Mutations in a minibinder against a Bacillota RNA 2',3'-cyclic phosphodiesterase

The binder covers a surface of strands and loops on the RNA 2',3'-cyclic phosphodiesterase from Bacillota, where arginines and lysines surround an exposed phenylalanine. All structures and statements about binding here come from calculation, not experiment.

Target sequence: MRLFIAIELPKSFKAEVSRIQKELKTLSCGGRFVPGDNFHITLHFIGESEDLAGAVAAMREAARGIRPFTLHLGKYASFEKGASRTSILEVKGELSELNALRESLESALADNGFSREMKRFSPHITLGRAVGHDALADAELKALSPNASMTVFGITLFESVRREGRMVYRALHKESF

Starting binder sequence: SANADRVIRMIADFLAEFFRKGKKTPETKALARELMDELKDYIKNGSDLEELWELYDDLRDMV

Predicted structure:
Amino acid sequence: MRLFIAIELPKSFKAEVSRIQKELKTLSCGGRFVPGDNFHITLHFIGESEDLAGAVAAMREAARGIRPFTLHLGKYASFEKGASRTSILEVKGELSELNALRESLESALADNGFSREMKRFSPHITLGRAVGHDALADAELKALSPNASMTVFGITLFESVRREGRMVYRALHKESF
Amino acid sequence: SANADRVIRMIADFLAEFFRKGKKTPETKALARELMDELKDYIKNGSDLEELWELYDDLRDMV
């Protein structure tokens, strides 16, 4: 099983993400765009593992002492590797609480035999990969003002499954705070 | 590693060009399959598994 742990986005939050992605598509050439049902905020990528029980135990441990917190959509940005661009939306709001959740999850995963993530945590929502646009389009996208808020009530363990030529994320376990 | 970073950049450049201008041809499909096989070797020992799997999935859609 290919596994990751993420924050699910409510329907209204996904709708605003989809609105921005539509603008991105209009202003871009090429690219692979995330289907609307697949938008999420990744907390930890596990990769290939059969240890569901360990992952669930870690999620339960990580959720202890965590209270619901508020996030907002941030601005358009990108990560670049070579000529390839990954187009994202930044995340704003109660970032201290988000970081505390992420650190609690990292510690709980390590205690349950999973590898630590060595990269700095950079919370975001991916819109597309291998996206091409010029500097004018980039400036227009960065000038957009995404407007959505959500309360984070929990975390979800997802399996990445390929069905009928598409990537589908199957929820295996949800842990509430 | 420096070798993994170089391969990742090469694949990222290939994907950017393909999704901008390219067509699915026997040659681009064969290259995509070769790059997928190379990525599997890095995925076993890679410290950036999410990026490697994203590249793999993008290559798989070309074949």

The binder has 63 residues in three helices. At the outset, helix 1 lies along target Lys81 to Ala83, while helix 3 covers target Phe45 and meets Arg2, Arg32, Arg129 and Arg162. Each design is made from the running best and compared with it, beginning with the starting binder. Mutations always refer to the binder.

Design 1. D5E, A12N and F19Y alter helix 1, and E51Q alters helix 3. Asp5 grazes target Lys81, Ala12 packs against it, Glu51 forms a salt bridge with it, and Phe19 rests on target Arg32 and Ala130. Predicted binding is reduced. The binder shifts, the new helix 1 residues find no steady partner, and Gln51 hydrogen-bonds to target Arg129. Weaker attachment around Lys81 may be responsible, but no single mutation can be blamed.

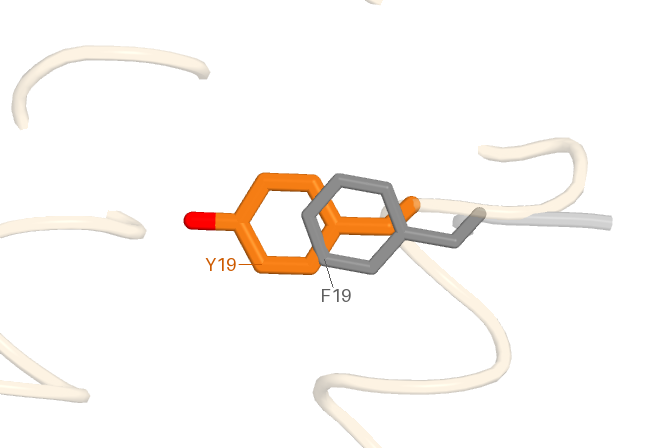
F19Y, with the old binder laid onto the new pose and no target residue in range; close-ups show old side chains in gray, new ones in orange and target residues in blue. Dashes in these pictures mark polar contacts in a single prediction; the text counts only contacts that most of the models share.

Design 2. N45F replaces a helix 2 asparagine that has no steady target contact. Predicted binding is essentially unchanged. The new ring also lacks a partner, which probably explains its neutrality in this pose.

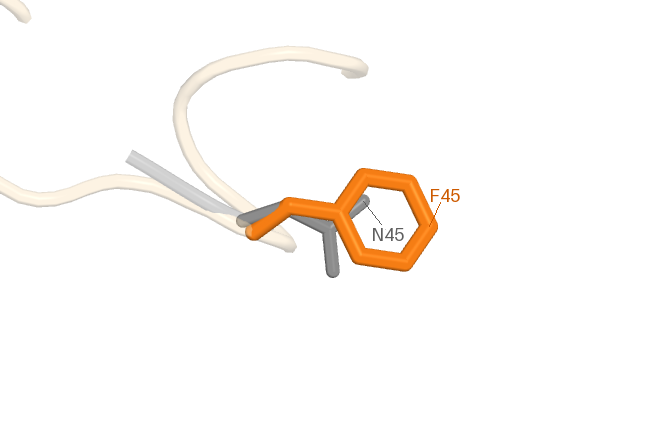
N45F, with no target residue near enough to draw.

Design 3. A4K puts a positive charge in helix 1, where Ala4 makes no lasting contact. This design is less likely to bind, by the model. Lys4 stays clear of the target, but the binder moves, trading helix 1 contacts with target Lys81 and Ala83 for helix 2 contacts with Lys81 and Ser84. Added positive charge may suit this basic surface poorly, though no direct contact shows it.

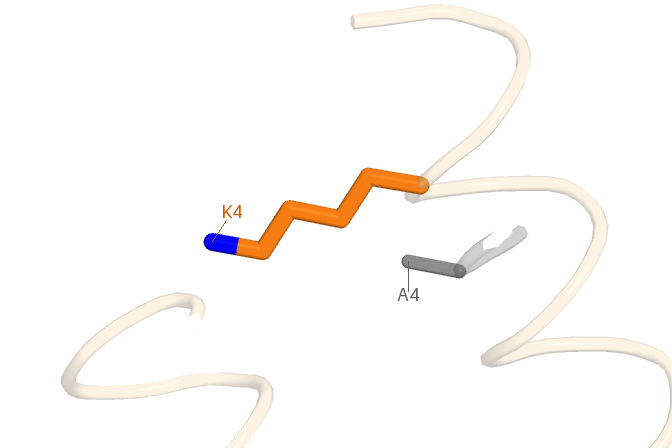
A4K, with the old binder laid onto the new pose and no target residue in range.

Design 4. D5T, F19Q and R20Q in helix 1 accompany E50D in helix 3. Asp5 brushes target Lys81, Phe19 lies against Arg32 and Ala130, Arg20 skims Cys29 and Gly30, and Glu50 packs on the target's Phe45. The calculation strongly disfavors the combination and gives no reliable pose. Removing a ring and shortening Glu50 could each cost packing, but the effects cannot be separated.

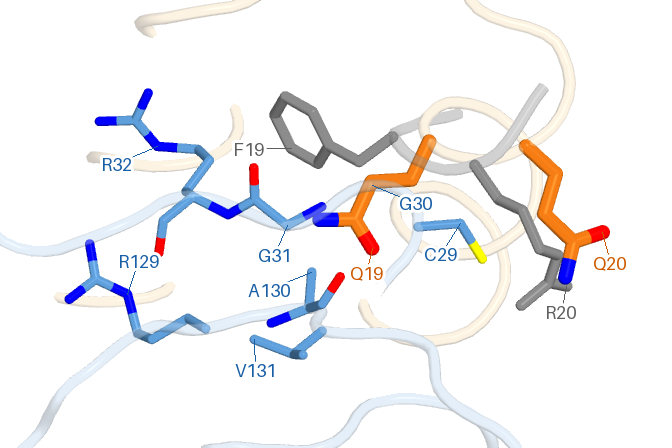
F19Q and R20Q, with the variant laid onto the earlier pose near target Cys29, Gly30, Arg32 and Ala130.

Design 5. D57H changes the helix 3 aspartate that forms a salt bridge with target Arg2. Predicted binding is sharply reduced, and the model cannot place the binder with confidence. Histidine is bulkier and mostly neutral, so the result suggests that a compact carboxylate facing Arg2 anchors the interface.

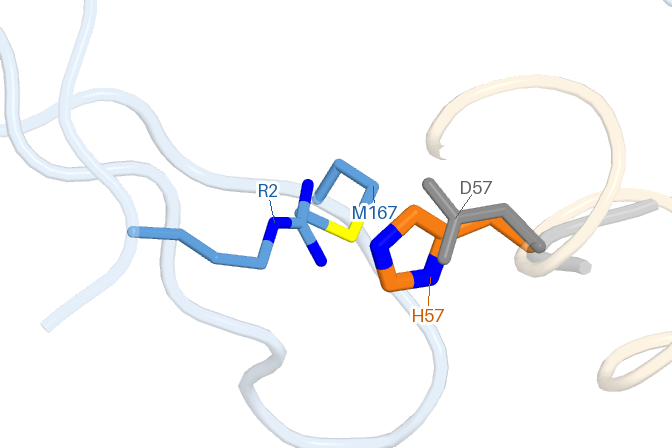
D57H beside target Arg2 and Met167.

Design 6. E54I swaps a helix 3 glutamate lying against target Arg129 for a branched hydrocarbon. The design ranks worse. Ile54 still packs on Arg129, so the likely drawback is chemical: it offers no polar group to the charged arginine.

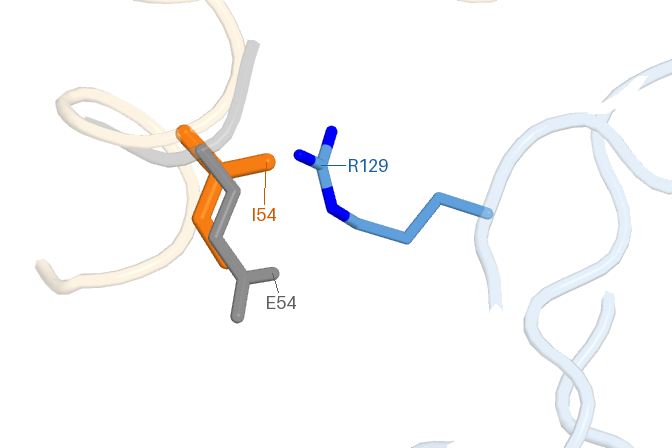
E54I beside target Arg129.

Design 7. R60K alters a helix 3 arginine that packs on target Arg162 despite their like charges. The design ranks about the same. Lys60 keeps both the packing and the repulsion, while binder Asp57 gains bonds to Arg162 and Asp61 loses packing on target Arg32. The two basic residues appear interchangeable here.

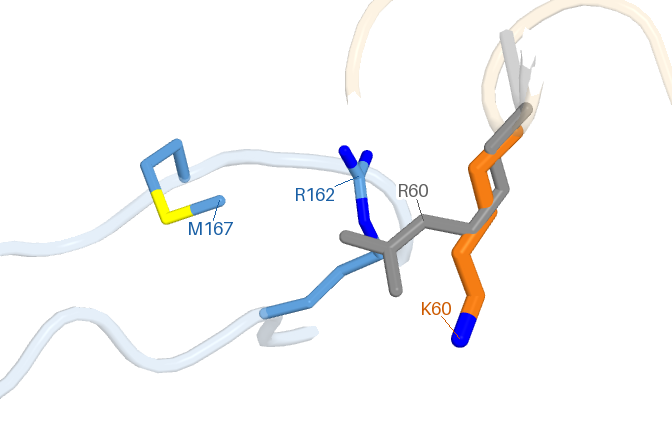
R60K beside target Arg162 and Met167.

Design 8. E54N shortens and neutralizes the glutamate resting on target Arg129. The mutation is predicted to boost binding, and this design becomes the running best. Asn54 keeps the same packing, so the contacts do not explain the gain. Since isoleucine fares worse than glutamate, a small polar side chain may fit best.

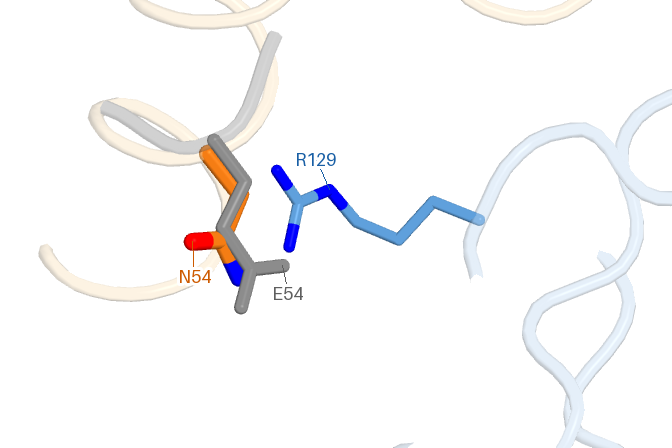
E54N beside target Arg129.

Design 9. N3E adds an acid near the start of helix 1, where Asn3 has no steady partner. The calculation shows no real preference. Glu3 likewise makes no lasting contact, so its charge probably has little to act on in this pose.

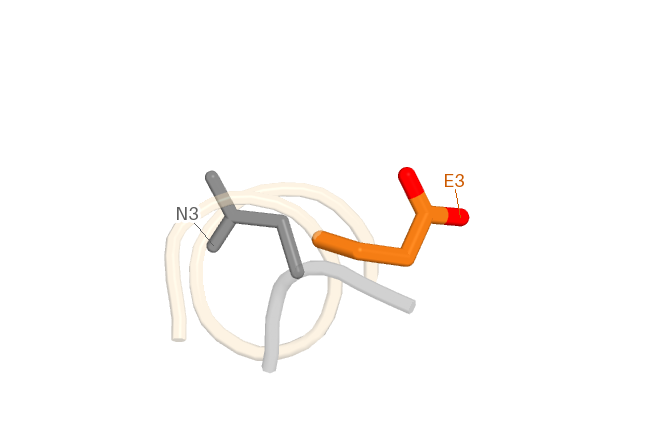
N3E, with no target residue near enough to draw.

Design 10. A16L in helix 1 is combined with N54G, D57A and R60K in helix 3. Ala16 sits against target Ala83 and Ser84, Asn54 against Arg129 and Arg60 against Arg162, while Asp57 pairs with Arg2. By the model, binding becomes much less likely. No dependable pose emerges. Loss of the Asp57 charge is a plausible cause, given design 5, although glycine may also destabilize the helix.

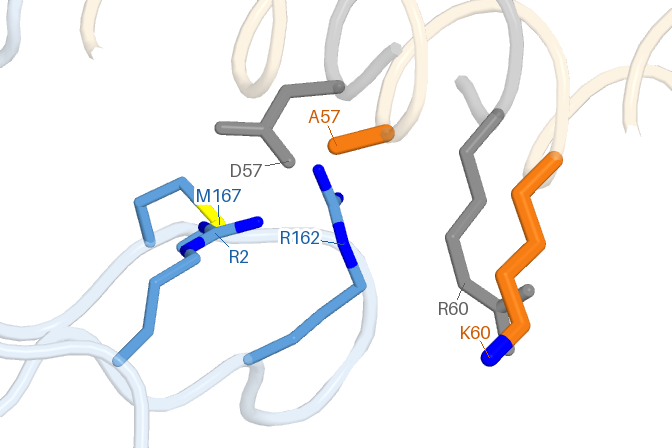
D57A and R60K near target Arg2, Arg162 and Met167.

Design 11. A12E in helix 1 joins L49D, N54E and R60L in helix 3. The old residues pack on target Lys81, Phe45, Arg129 and Arg162, respectively. The set is disfavored by the calculation. In a shifted pose, Glu12, Asp49 and Glu54 form salt bridges with target Arg32, Lys119 and Arg129, and Leu60 rests on Arg162. These ion pairs apparently fail to offset the packing lost at target Phe45 and Lys81, and the design also undoes the favored E54N.

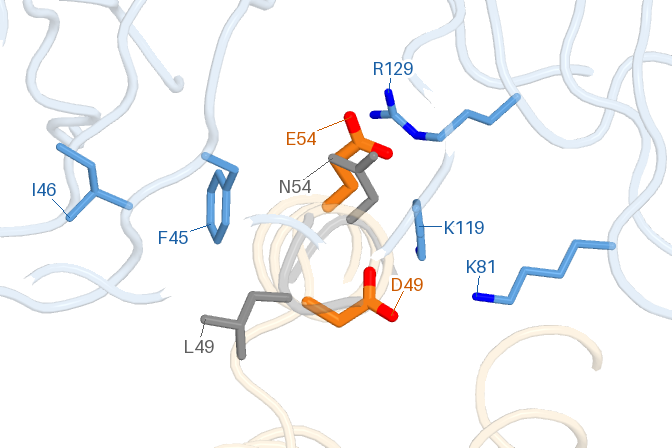
L49D and N54E near target Phe45, Lys119 and Arg129.

Design 12. L35M changes a helix 2 leucine with no steady target contact. Predicted binding is improved, making this the running best. The binder repositions, and Met35 packs on target Arg32. Binder Glu38 now pairs with Arg32, Arg6 pairs with target Glu48, and Asp57 touches target Met167, while earlier helix 1 contacts with Lys81 and Ala83 disappear. Flexible methionine may lie well along the arginine's hydrocarbon stem, though the gain could belong to the whole rearrangement.

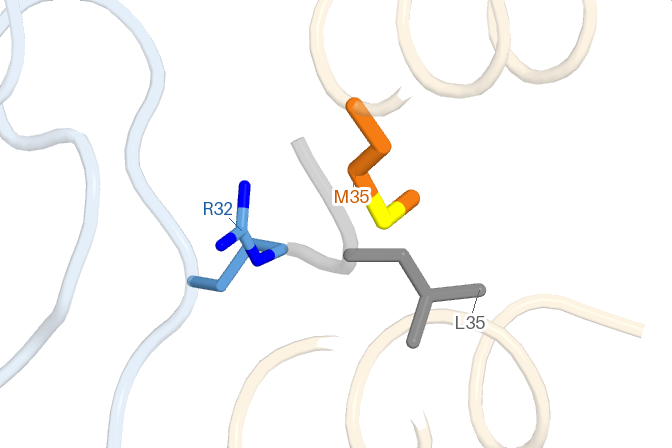
L35M near target Arg32, with the old binder laid onto the new pose.

Design 13. E50I, N54I, D57A and R60L make helix 3 more hydrophobic. Glu50 contacts target Phe45, Asn54 contacts Arg129, Asp57 engages Arg2 and Met167, and Arg60 lies against Arg162. The design ranks far worse and has no trustworthy pose. Positions 54 and 57 have each proved sensitive alone, and a nonpolar face probably leaves the target's arginines without partners.

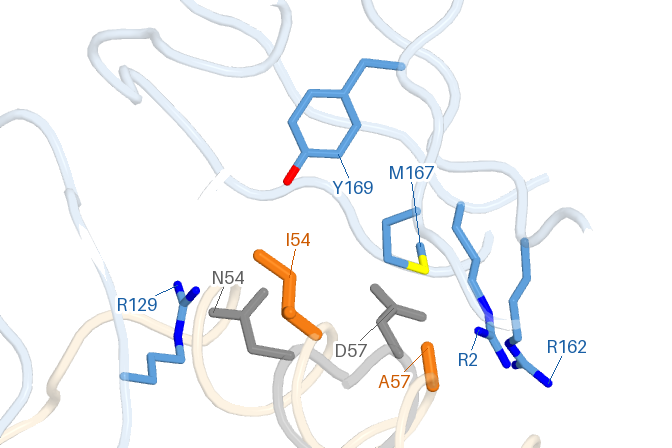
D57A and N54I near target Arg2, Arg129 and Met167.

Design 14. E50Q removes the charge, but keeps the shape, of the helix 3 glutamate on target Phe45. This is predicted to diminish binding greatly. Gln50 still packs there, yet the binder moves, losing the Met35 and Glu38 contacts with target Arg32 and the Arg6 bridge to target Glu48. The carboxylate may help orient the binder on this basic surface, although the local packing does not show how.

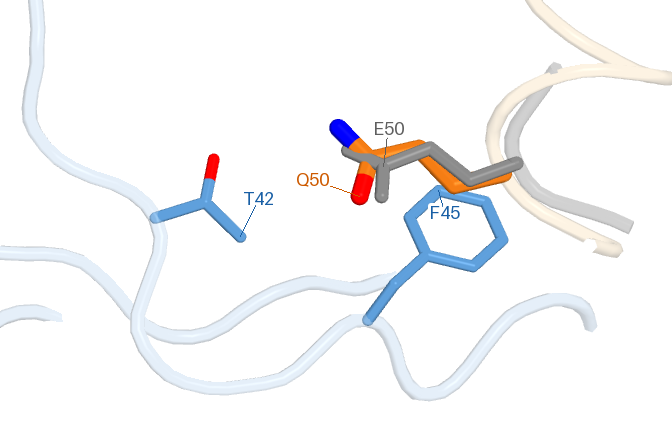
E50Q beside target Thr42 and Phe45.

Design 15. D41I in helix 2 comes with E51Y, D57R and D61W in helix 3. Asp41 only grazes target Ala83, whereas Glu51, Asp57 and Asp61 form salt bridges with target Lys81, Arg2 and Arg162, and Asp57 also touches Met167. Predicted binding is drastically reduced, with the binder's placement left uncertain. Stripping away these acids while bringing a positive charge toward Arg2 probably spoils the charge match.

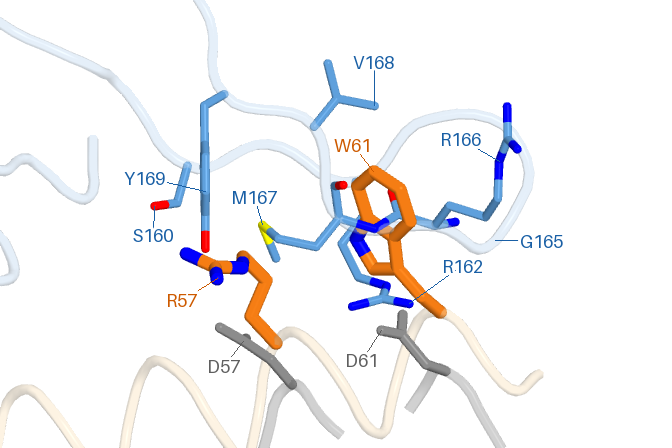
D57R and D61W, with the variant laid onto the earlier pose near target Arg162, Gly165 and Met167.

Design 16. Y42P replaces a helix 2 tyrosine that packs on target Lys81. The calculation heavily disfavors it. Pro42 makes no steady contact, the Glu51 bridge to Lys81 is lost, and Met35 and Glu38 leave target Arg32, with Glu38 turning to Lys81. Proline removes the ring and lacks the backbone hydrogen-bond donor that a helix uses, so both lost packing and distortion may contribute.

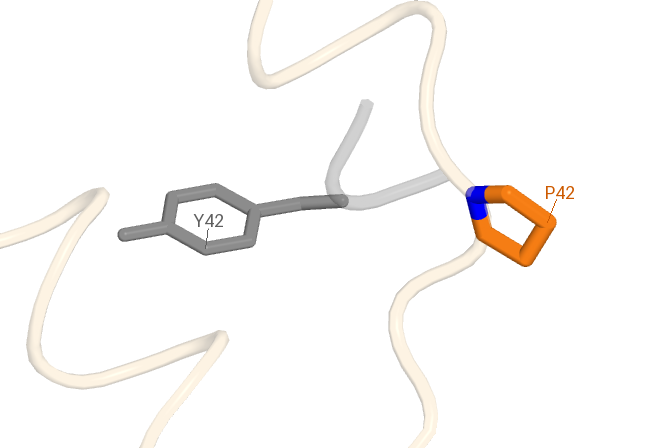
Y42P, with the old binder laid onto the new pose and no target residue in range.

Design 17. N3E, N45F, S47A and D61G fall in helix 1, helix 2, the following loop and helix 3, respectively. Asn3 and Asn45 have no steady partners, Ser47 brushes target Lys81, and Asp61 pairs with target Arg162. The design is more likely to bind, by the model, and becomes the running best. Glu3 packs on target Gly47 and Glu48, hydrogen-bonding to the latter's backbone despite their like charges. Binder Phe45 covers target Lys81 and Gly82, and Asp41 gains hydrogen bonds to target Ser84. Ala47 and Gly61 make only glancing contacts, and the Asp61 bridge is gone, as is one between Asp58 and target Arg129. N3E and N45F were neutral alone, so the pose adopted in design 12 may have brought them within reach, but no mutation can take sole credit.

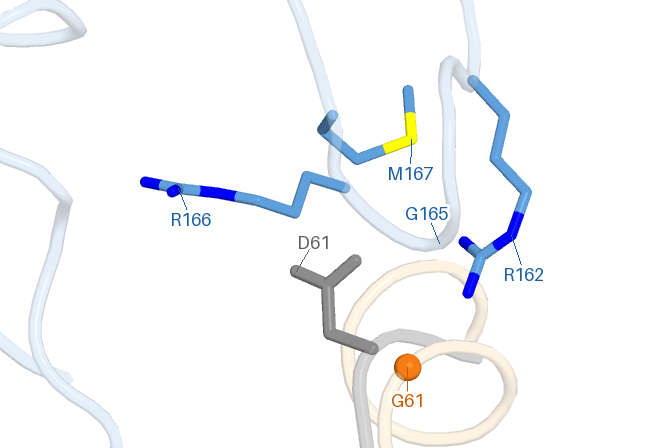
D61G near target Arg162, Gly165 and Met167.

Design 18. D48T changes the loop aspartate that forms a salt bridge with target Lys119. Predicted binding stays about level. Thr48 packs on the lysine instead, and binder Asp58 regains its bridge to target Arg129, which may compensate. The running best is retained.

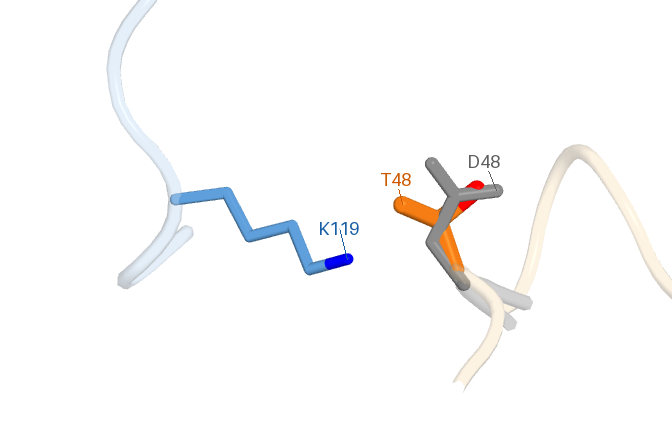
D48T beside target Lys119.

The best design overall is design 17, which carries N3E, L35M, N45F, S47A, E54N and D61G. It ranks far better than the starting binder, and its interface is predicted with confidence.

Final binder sequence: SAEADRVIRMIADFLAEFFRKGKKTPETKALAREMMDELKDYIKFGADLEELWNLYDDLRGMV

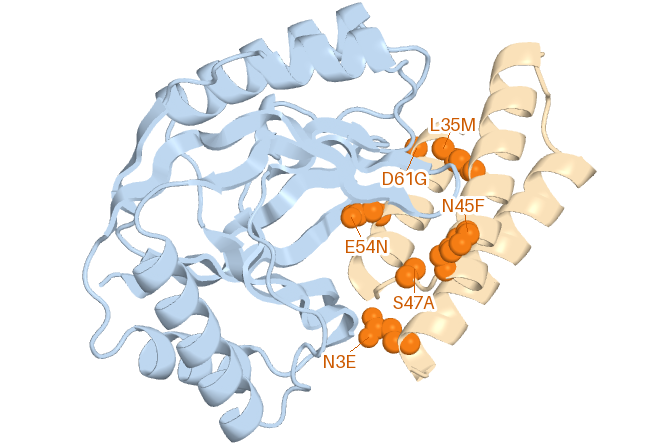
The final complex, with the target in pale blue, the binder in pale orange and side chains that differ from the start as orange spheres.

The predictions favor an acidic helix 3 laid across the target's basic surface. Its most sensitive tested positions are Asp57, paired with target Arg2, and Glu50, which packs on target Phe45 and finally hydrogen-bonds to Thr42. Small, polar Asn54 is preferred against target Arg129. Binder Leu49 and Trp53 cover target Phe45, while Glu51 pairs with target Lys81 and Glu38 and Asp58 with Arg32, though none of these was tested alone.

On helix 2, the model favors flexible Met35 against target Arg32 and keeps aromatic Tyr42 and Phe45 around Lys81, with Asp41 bonding to the neighboring target backbone. Binder Glu3 and Arg6 meet target Glu48. Positions 48 and 60 tolerate the conservative or small replacements tried singly, and the acid at 61 can be lost in a favorable combination. The calculations argue against removing the charge at 50 or 57, making helix 3 broadly hydrophobic, placing lysine at 4 or proline at 42, and assuming that extra salt bridges will make up for lost packing.